Fitting a minibinder to a DUF2089 domain-containing protein

A site that mixes leucines with charged side chains poses a chemical problem: a binder has to cover the greasy surface while leaving nearby charges either water or a partner. This site on a DUF2089 domain-containing protein had leucines among lysines on one side, a tyrosine near several charged residues on the other, and a loop between them.

Target sequence: MKREVPGHCPICGGETKVTEIHCRKCDTTIQGKFDLCKFCKFTEQQKYFVEVFIKNRGNIKEIEKELGISYPTVRNKLDEVIHALGHKVEKQTVNQKEILEKLSKGEISKNEALKLLKE

Starting minibinder, 70 residues in four helices: SLRQRIINFMLNNNFTKEELMVFIRMLDRIERAGAEGLPFEDVRDVYMEYEGDGDEAAALRSLDRLIASQ

Folding the sequences together gives this model.
């Protein structure tokens, strides 16, 4: 059974560090204070999602099929990973939703909706 | 209608502003696909292929081919 480095302390939840690395080929030991990369901090479910996402080359339909989840769930899981990597996740604003609702009702044209979204 | 279903799809998902603008630019073709009786899922799948490739022009050509095949 392969054991991965714990990204968080199992006792207190604090961040972990690596102080020693051993090369299995030449037996060199490298000592230092190394931080885990941001990918090592993913939950197991997030790691699996990222693997499936890359394996399917970002094809949402294939990801839905493999994971047995809906399109909105795929996008939400992707947003969670983007956030866990330290990047901003944009959300639809109330204004954007109002523009789409007006477009749906025929109250504004396609071109007017595009103009409003650019503002 | 198919147009309304696509707009509801946009409302129910957390698409970025840029993604919303791509959908909106495609609405004329989406309406035409609906007039030819294409189901929502087929039109959605064409767009999802675009998201994977990042090529809006290819998505539009794929949609045009689906419409023509009716």
């Amino acid at each position: 059974m392969k054991r991965e480095v714990p990204g968080h302390c199992p006792i207190c939840g604090g961040e972990t560090k690596v102080t020693e690395i051993h090369c299995r080929k030449c037996d060199t030991t490298i000592q230092g204070k190394f931080d885990l990369c941001k990918f090592c901090k993913f939950t197991e479910q997030q790691k699996y999602f990222v693997e499936v996402f890359i394996k399917n080359r970002g094809n949402i339909k294939e990801i839905e099929k493999e994971l047995g989840i809906s399109y909105p769930t795929v996008r939400n899981k992707l947003d969670e990973v983007i956030h866990a990597l330290g990047h901003k996740v944009e959300k639809q604003t109330v204004n954007q939703k109002e523009i789409l609702e007006k477009l749906s009702k025929g109250e504004i044209s396609k071109n007017e909706a595009l103009k409003l979204l650019k503002e | 209608s198919l147009r309304q279903r696509i707009i509801n799809f946009m409302l129910n998902n957390n698409f970025t502003k840029e993604e919303l603008m791509v959908f909106i630019r495609m609405l004329d073709r989406i309406e035409r696909a609906g007039a030819e009786g294409l189901p929502f899922e087929d039109v959605r799948d064409v767009y999802m292929e675009y998201e994977g490739d990042g090529d809006e022009a290819a998505a539009l050509r794929s949609l045009d081919r689906l419409i023509a095949s009716q």

All structures and binding outcomes here were predicted, and none was measured. Each variant was compared with its parent, the best design up to that point.

The first variant carried L11V, and its predicted effect on binding was neutral. In helix 1 of the binder, L11 had rested against target K97, L100 and E101, while the shorter valine reached only L100. The contacts with K97 and E101 therefore seemed to contribute little. The starting design remained the parent.

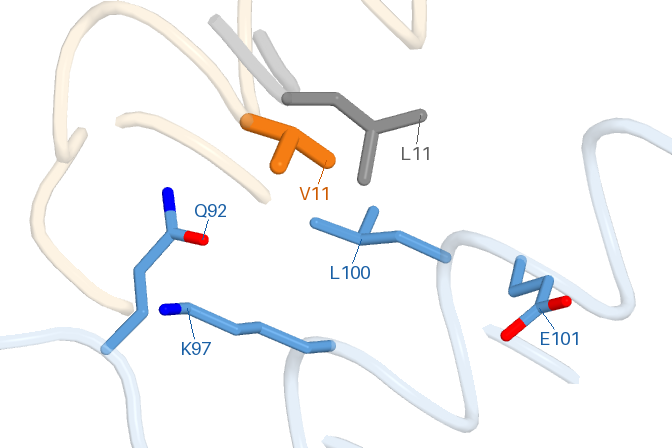
L11V near target Q92, K97, L100 and E101, with the old side chain gray, the new one orange and target residues blue. The close-ups each come from a single predicted structure, whose polar contacts are dashed; the text counts only contacts that most of the models share.

Following I24Q, the modeled complex was far less stable. The binder's I24, in helix 2, had nestled among target L103, K110 and L114, and with glutamine there the binder could not be placed reliably. A polar amide probably paid to shed its water in this greasy spot and gained little in return. Isoleucine was retained.

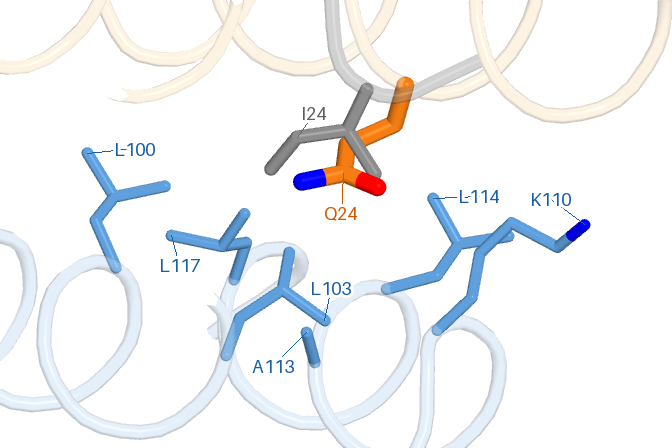
I24Q among target L100, L103, K110, A113, L114 and L117.

In this binder, L27N together with D28E reduced predicted binding. On helix 2, L27 had touched target L103, and D28 had formed a salt bridge with target K110. The variant had no dependable bound arrangement and was dropped. Since glutamate preserved the negative charge, the lost leucine was the likelier cause, although neither substitution was tried alone.

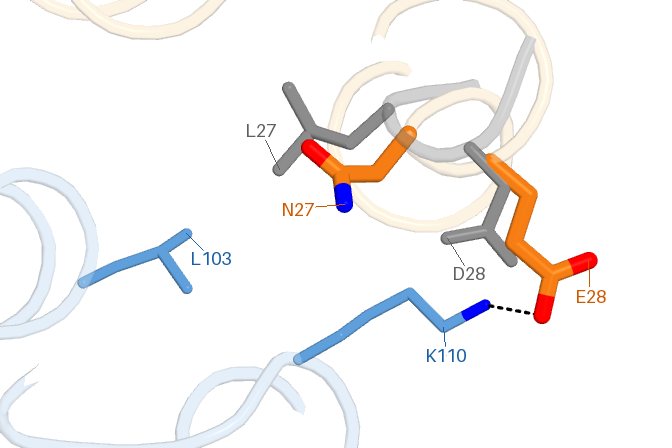
L27N and D28E beside target L103 and K110.

With S69A, the binder was predicted to hold the target about as tightly as before. Position 69 lay in helix 4, where neither serine nor alanine made lasting contact with the target, so removing the hydroxyl presumably cost the interface nothing. The parent stayed the same.

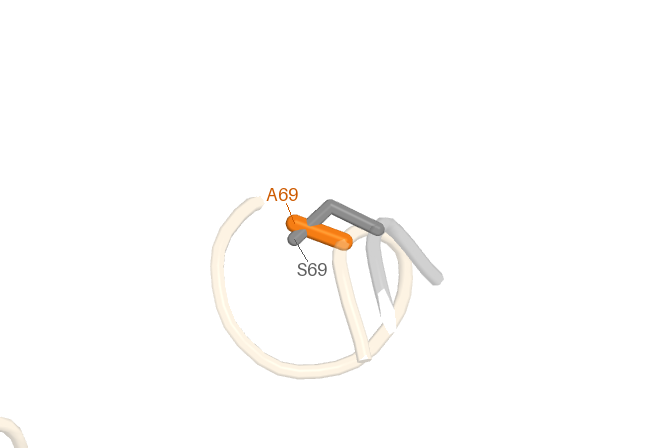
S69A, with no target residue near enough to be drawn.

Modeled next was N14A, which appeared to impair binding. From the loop after helix 1, N14 had hydrogen-bonded to target D79 and to the backbone of E90 and Q92, with a backbone hydrogen bond to R75 as well. Alanine's methyl group could not stand in for an amide that both donates and accepts hydrogen bonds, which may explain why no convincing complex emerged. Asparagine stayed.

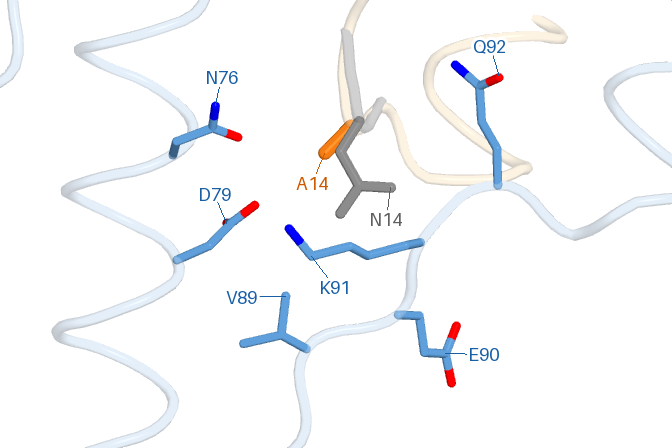
N14A with target N76, D79, V89, E90, K91 and Q92.

When I7N and F15S were introduced together, predicted binding weakened. The binder's I7, in helix 1, had lain against target L100, L103 and S104, and its loop residue F15 against target Y71 and R75. Both substitutions traded hydrophobic surface for a polar group, and either could have left the binder's placement as uncertain as it became. Neither was kept.

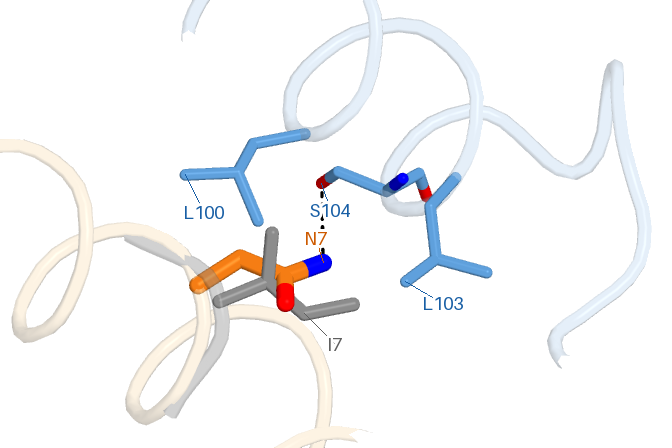
I7N near target L100, L103 and S104.

The computed effect of E51R on binding was neutral. In helix 3, E51 had made a hydrogen bond to target Y71 and a salt bridge to target R75. Arginine gave up both and lay against R75 despite their like charges. Elsewhere, binder Q4 gained hydrogen bonds to target S104, binder I7 left target L100, and binder R3 approached target K110. The changes may have balanced out, or the salt bridge may have been worth little. The parent kept its glutamate.

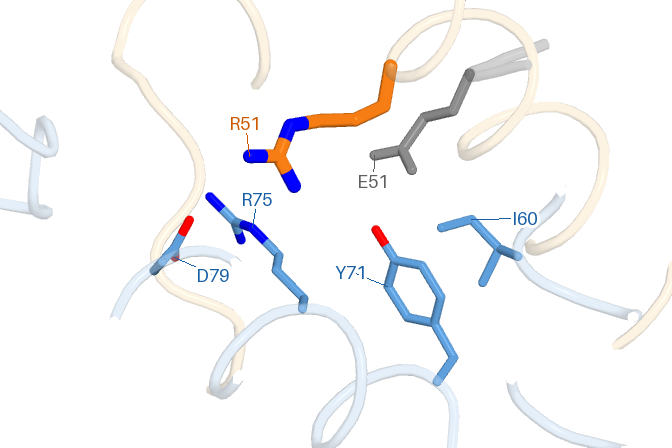
E51R with target I60, Y71, R75 and D79.

Following I24K, the predicted complex was much less stable, with no trustworthy bound position. Lysine put a charge where the binder's isoleucine had met target L103 and L114, next to the positive K110. Like glutamine, it was discarded, and the two together suggested that this position needed a nonpolar side chain.

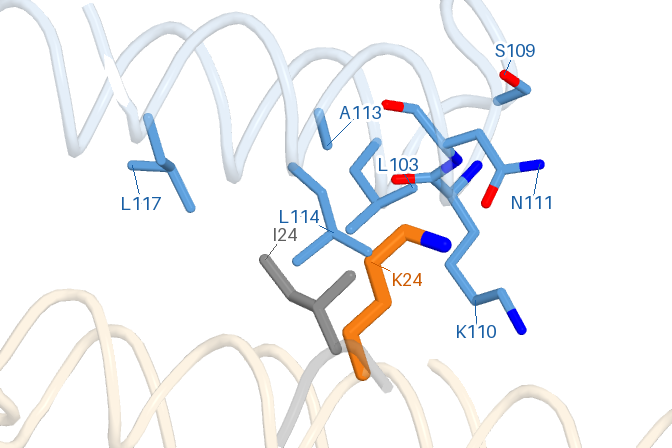
I24K laid onto the parent's pose, near target L103, K110, A113, L114 and L117.

In this binder, L20K boosted predicted binding. The leucine in helix 2 had touched only target L100. Lysine kept that contact, lay along target Q92 and hydrogen-bonded to Q96. Nearby, a backbone hydrogen bond to Q92 shifted from binder M10 to L11, and binder K17 gained one to target E90. Lysine probably suited this border between greasy and polar surface because its carbon chain could cover the leucine while its amino group reached a partner. This variant became the parent.

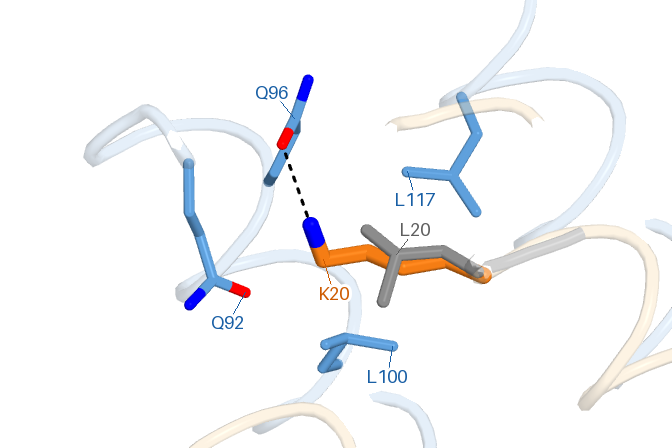
L20K beside target Q92, Q96, L100 and L117.

With F15Y, the modeled binder held on about as tightly as its new parent. The loop's aromatic ring still met target Y71 but touched P72 in place of R75. Neighboring contacts shuffled, with binder F9 leaving Y71 and binder N14 exchanging a hydrogen bond to target E90 for one to R75. Either ring seemed acceptable, and phenylalanine stayed.

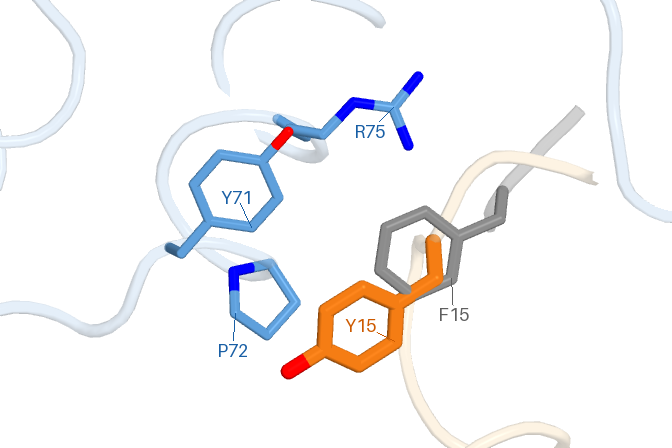
F15Y with target Y71, P72 and R75.

The next model combined N13L and E51W, which appeared to impair binding severely. In the parent, loop residue N13 had a backbone hydrogen bond to target Q92, while E51 engaged target Y71 and R75. No clear binding arrangement remained, and the pair was set aside. Position 51 had already tolerated arginine, so loss of its negative charge seemed an insufficient explanation. The rigid bulk of tryptophan or a leucine in the loop could have been responsible.

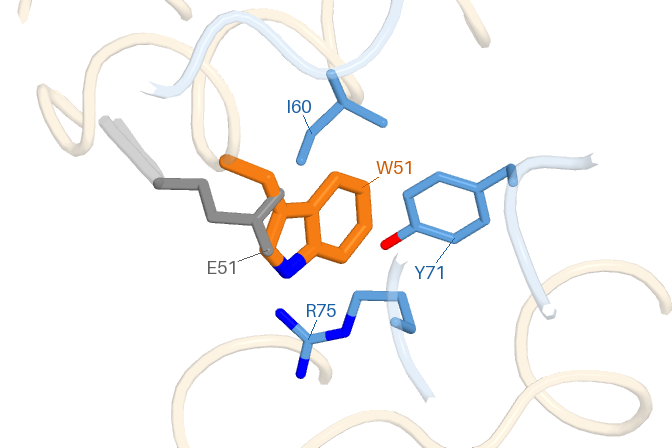
E51W near target I60, Y71 and R75.

When F23H was introduced, predicted binding weakened sharply and the binder's position became uncertain. F23, in helix 2, had no persistent contact with the target, so the interface did not explain the result. The phenylalanine may have supported the binder's own fold in a way that the more polar histidine could not. It was retained.

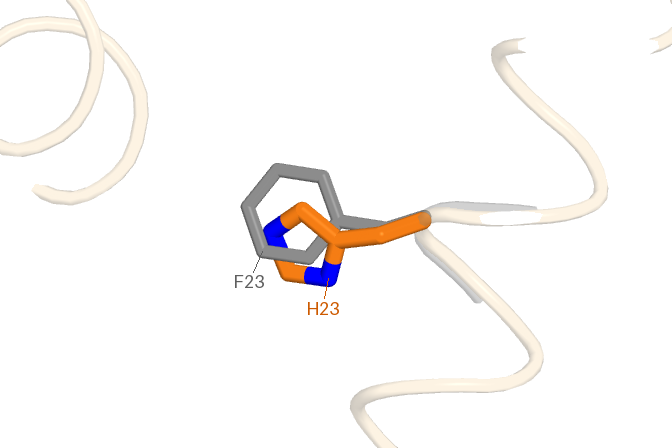
F23H laid onto the parent's pose, with no target residue close enough to be drawn.

The predicted effect of E19H with M21E was strongly negative. On helix 2, E19 had formed a salt bridge with target R75, and M21 had lain across target L114, L117 and K118. Mostly neutral histidine would weaken the first interaction, and glutamate would press a charge against leucines. The variant gave no reliable complex and was dropped, with the two effects unseparated.

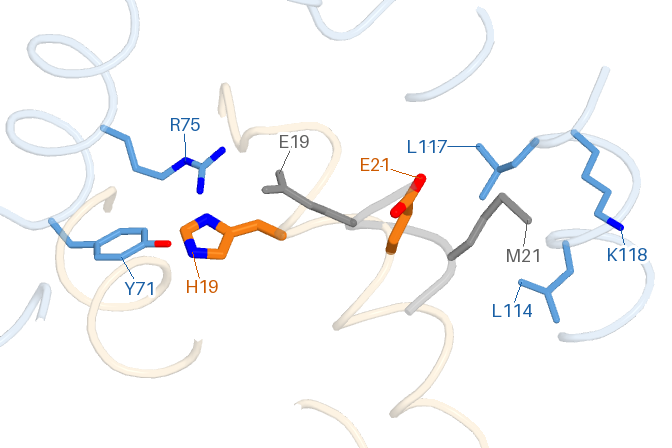
E19H and M21E laid onto the parent's pose, with target Y71, R75, L114, L117 and K118.

Following T16S and E51D, the computed complex was less stable. The binder's loop residue T16 had rested on target E90, whereas serine only grazed R75, and binder K17 lost its backbone hydrogen bond to E90. Aspartate, shorter than glutamate, lost the bonds to target Y71 and R75 and merely brushed the tyrosine. Since E51R had lost those bonds without a net penalty, the loop change may have mattered here. Neither substitution was carried forward.

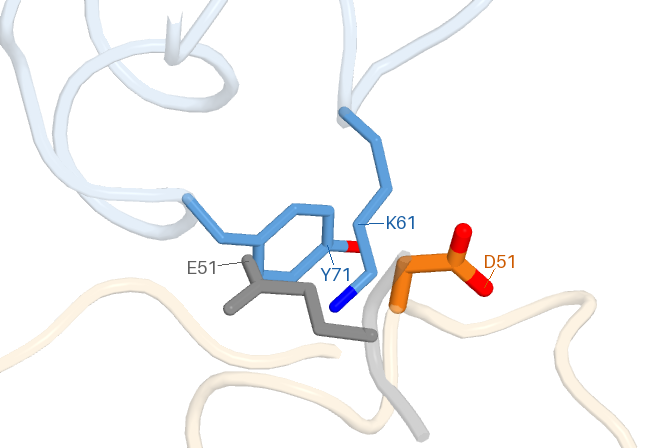
E51D near target K61 and Y71, with the parent laid onto the variant's pose.

In this binder, Q4R with L38P greatly boosted predicted binding. The direct contacts did not explain why: Q4 in helix 1 had hydrogen-bonded to target S104, which arginine scarcely reached, and loop position 38 had no steady contact before or after. Elsewhere, binder N14 regained its hydrogen bond to target D79, binder M48 returned to target K61, and binder E51 settled against target Y71. Proline may have stiffened its loop and helped align the helices, but the credit belonged to the pair. Both joined L20K in the new parent.

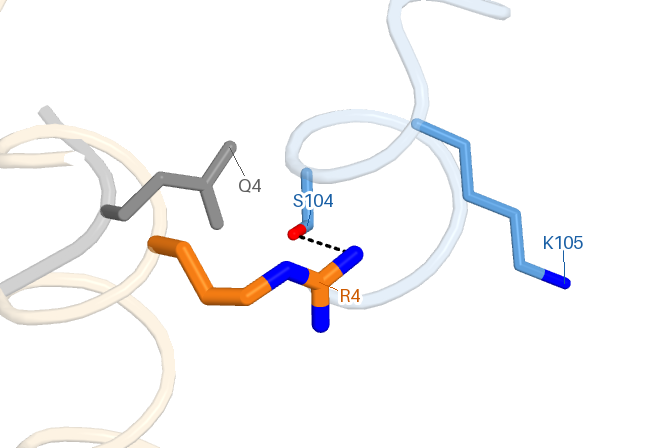
Q4R beside target S104 and K105.

With N14R, the binder was predicted to bind far less tightly. The backbone hydrogen bond to target R75 survived, but the bonds to D79, E90 and Q92 disappeared. Arginine might have been expected to pair with D79, yet it did not. As with alanine, the result suggested that this loop position depended on the size and bonding geometry of asparagine, which was kept.

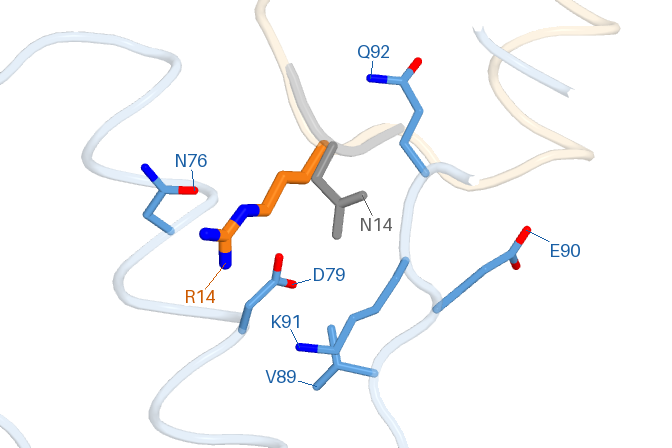
N14R with target N76, D79, V89, E90, K91 and Q92.

Modeled together, R3Y and F9L in helix 1 appeared to impair binding. R3 had hydrogen-bonded to the backbone of target L103 and touched S104, though it sat near the like charge of K110. Tyrosine lay against K110 instead, and binder D28 lost its salt bridge to that lysine. Leucine at position 9 hardly reached target Y71, which phenylalanine had covered, and binder N13 also left Y71. These losses apparently outweighed any relief of repulsion, and the parent stood.

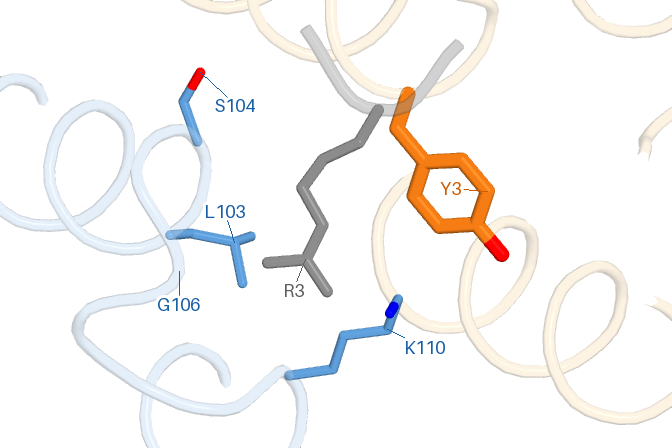
R3Y near target L103, S104, G106 and K110.

When L27K and M48V were introduced, predicted binding fell steeply, leaving no credible bound arrangement. In this parent, L27 lay against target K110, and M48 in helix 3 spanned target K61 and Y71. Lysine could have been repelled by K110, while the short, branched valine probably lacked methionine's reach. Their separate costs were unknown, and both were discarded.

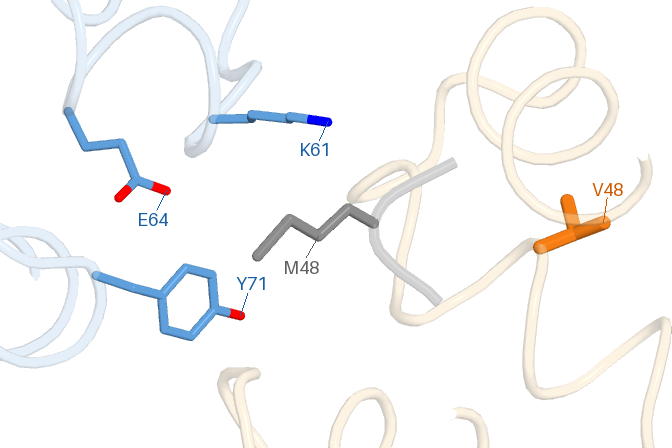
M48V laid onto the parent's pose, near target K61, E64 and Y71.

The predicted effect of G52L on binding was positive. Glycine in helix 3 had made no lasting contact, whereas leucine reached target N59. The added side chain probably extended the packed surface, and it may also have steadied the helix, since leucine favors that conformation more than glycine does. The substitution was kept.

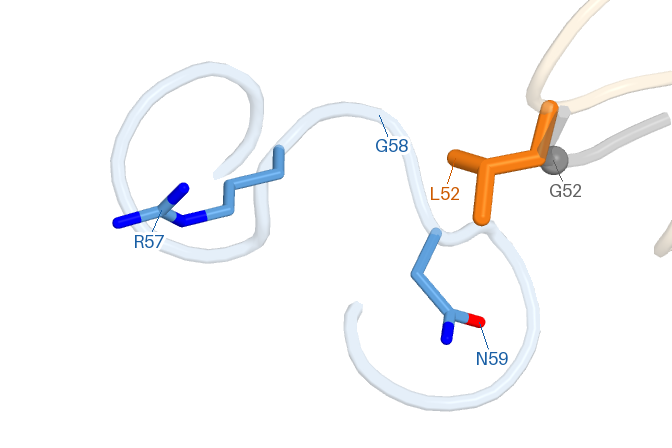
G52L beside target R57, G58 and N59.

That variant was the best design overall. It carried Q4R, L20K, L38P and G52L, and was predicted to bind far better than the starting design.

Final sequence: SLRRRIINFMLNNNFTKEEKMVFIRMLDRIERAGAEGPPFEDVRDVYMEYELDGDEAAALRSLDRLIASQ

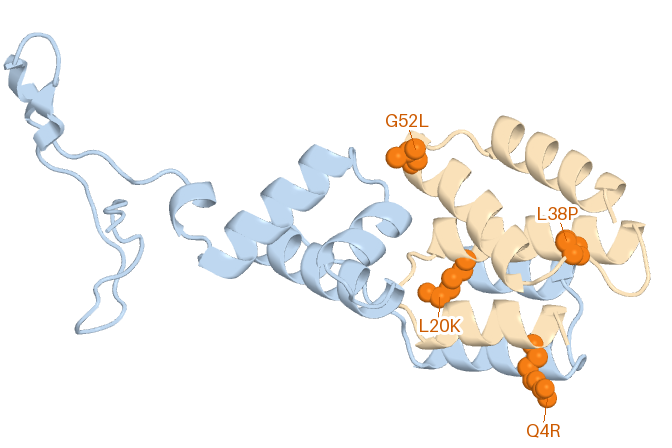
The whole final complex, with the target pale blue, the binder pale orange and the side chains that differ from the start as orange spheres.

Taken together, the predictions favored a binder with a nonpolar side chain at position 24, against target L103 and L114, and an asparagine at position 14, bonded to target D79 and the backbone of E90 and Q92. They preferred lysine at position 20, where target L100 bordered polar residues, and leucine over glycine at position 52, next to target N59. They also favored keeping F23, although it made no steady target contact, and adding R4 and P38 as a pair.

Evidence from paired substitutions was less direct, but it supported hydrophobic side chains at binder positions 7, 21, 27 and 48, aromatic rings at 9 and 15 near target Y71, and leaving R3, N13, T16 and E19 in place. There was room for valine at 11, tyrosine at 15, arginine at 51 and alanine at 69. What the predictions argued against was setting a polar or charged group squarely on the target's leucines, shrinking or enlarging the binder's N14, and assuming that a residue outside the interface was free to change.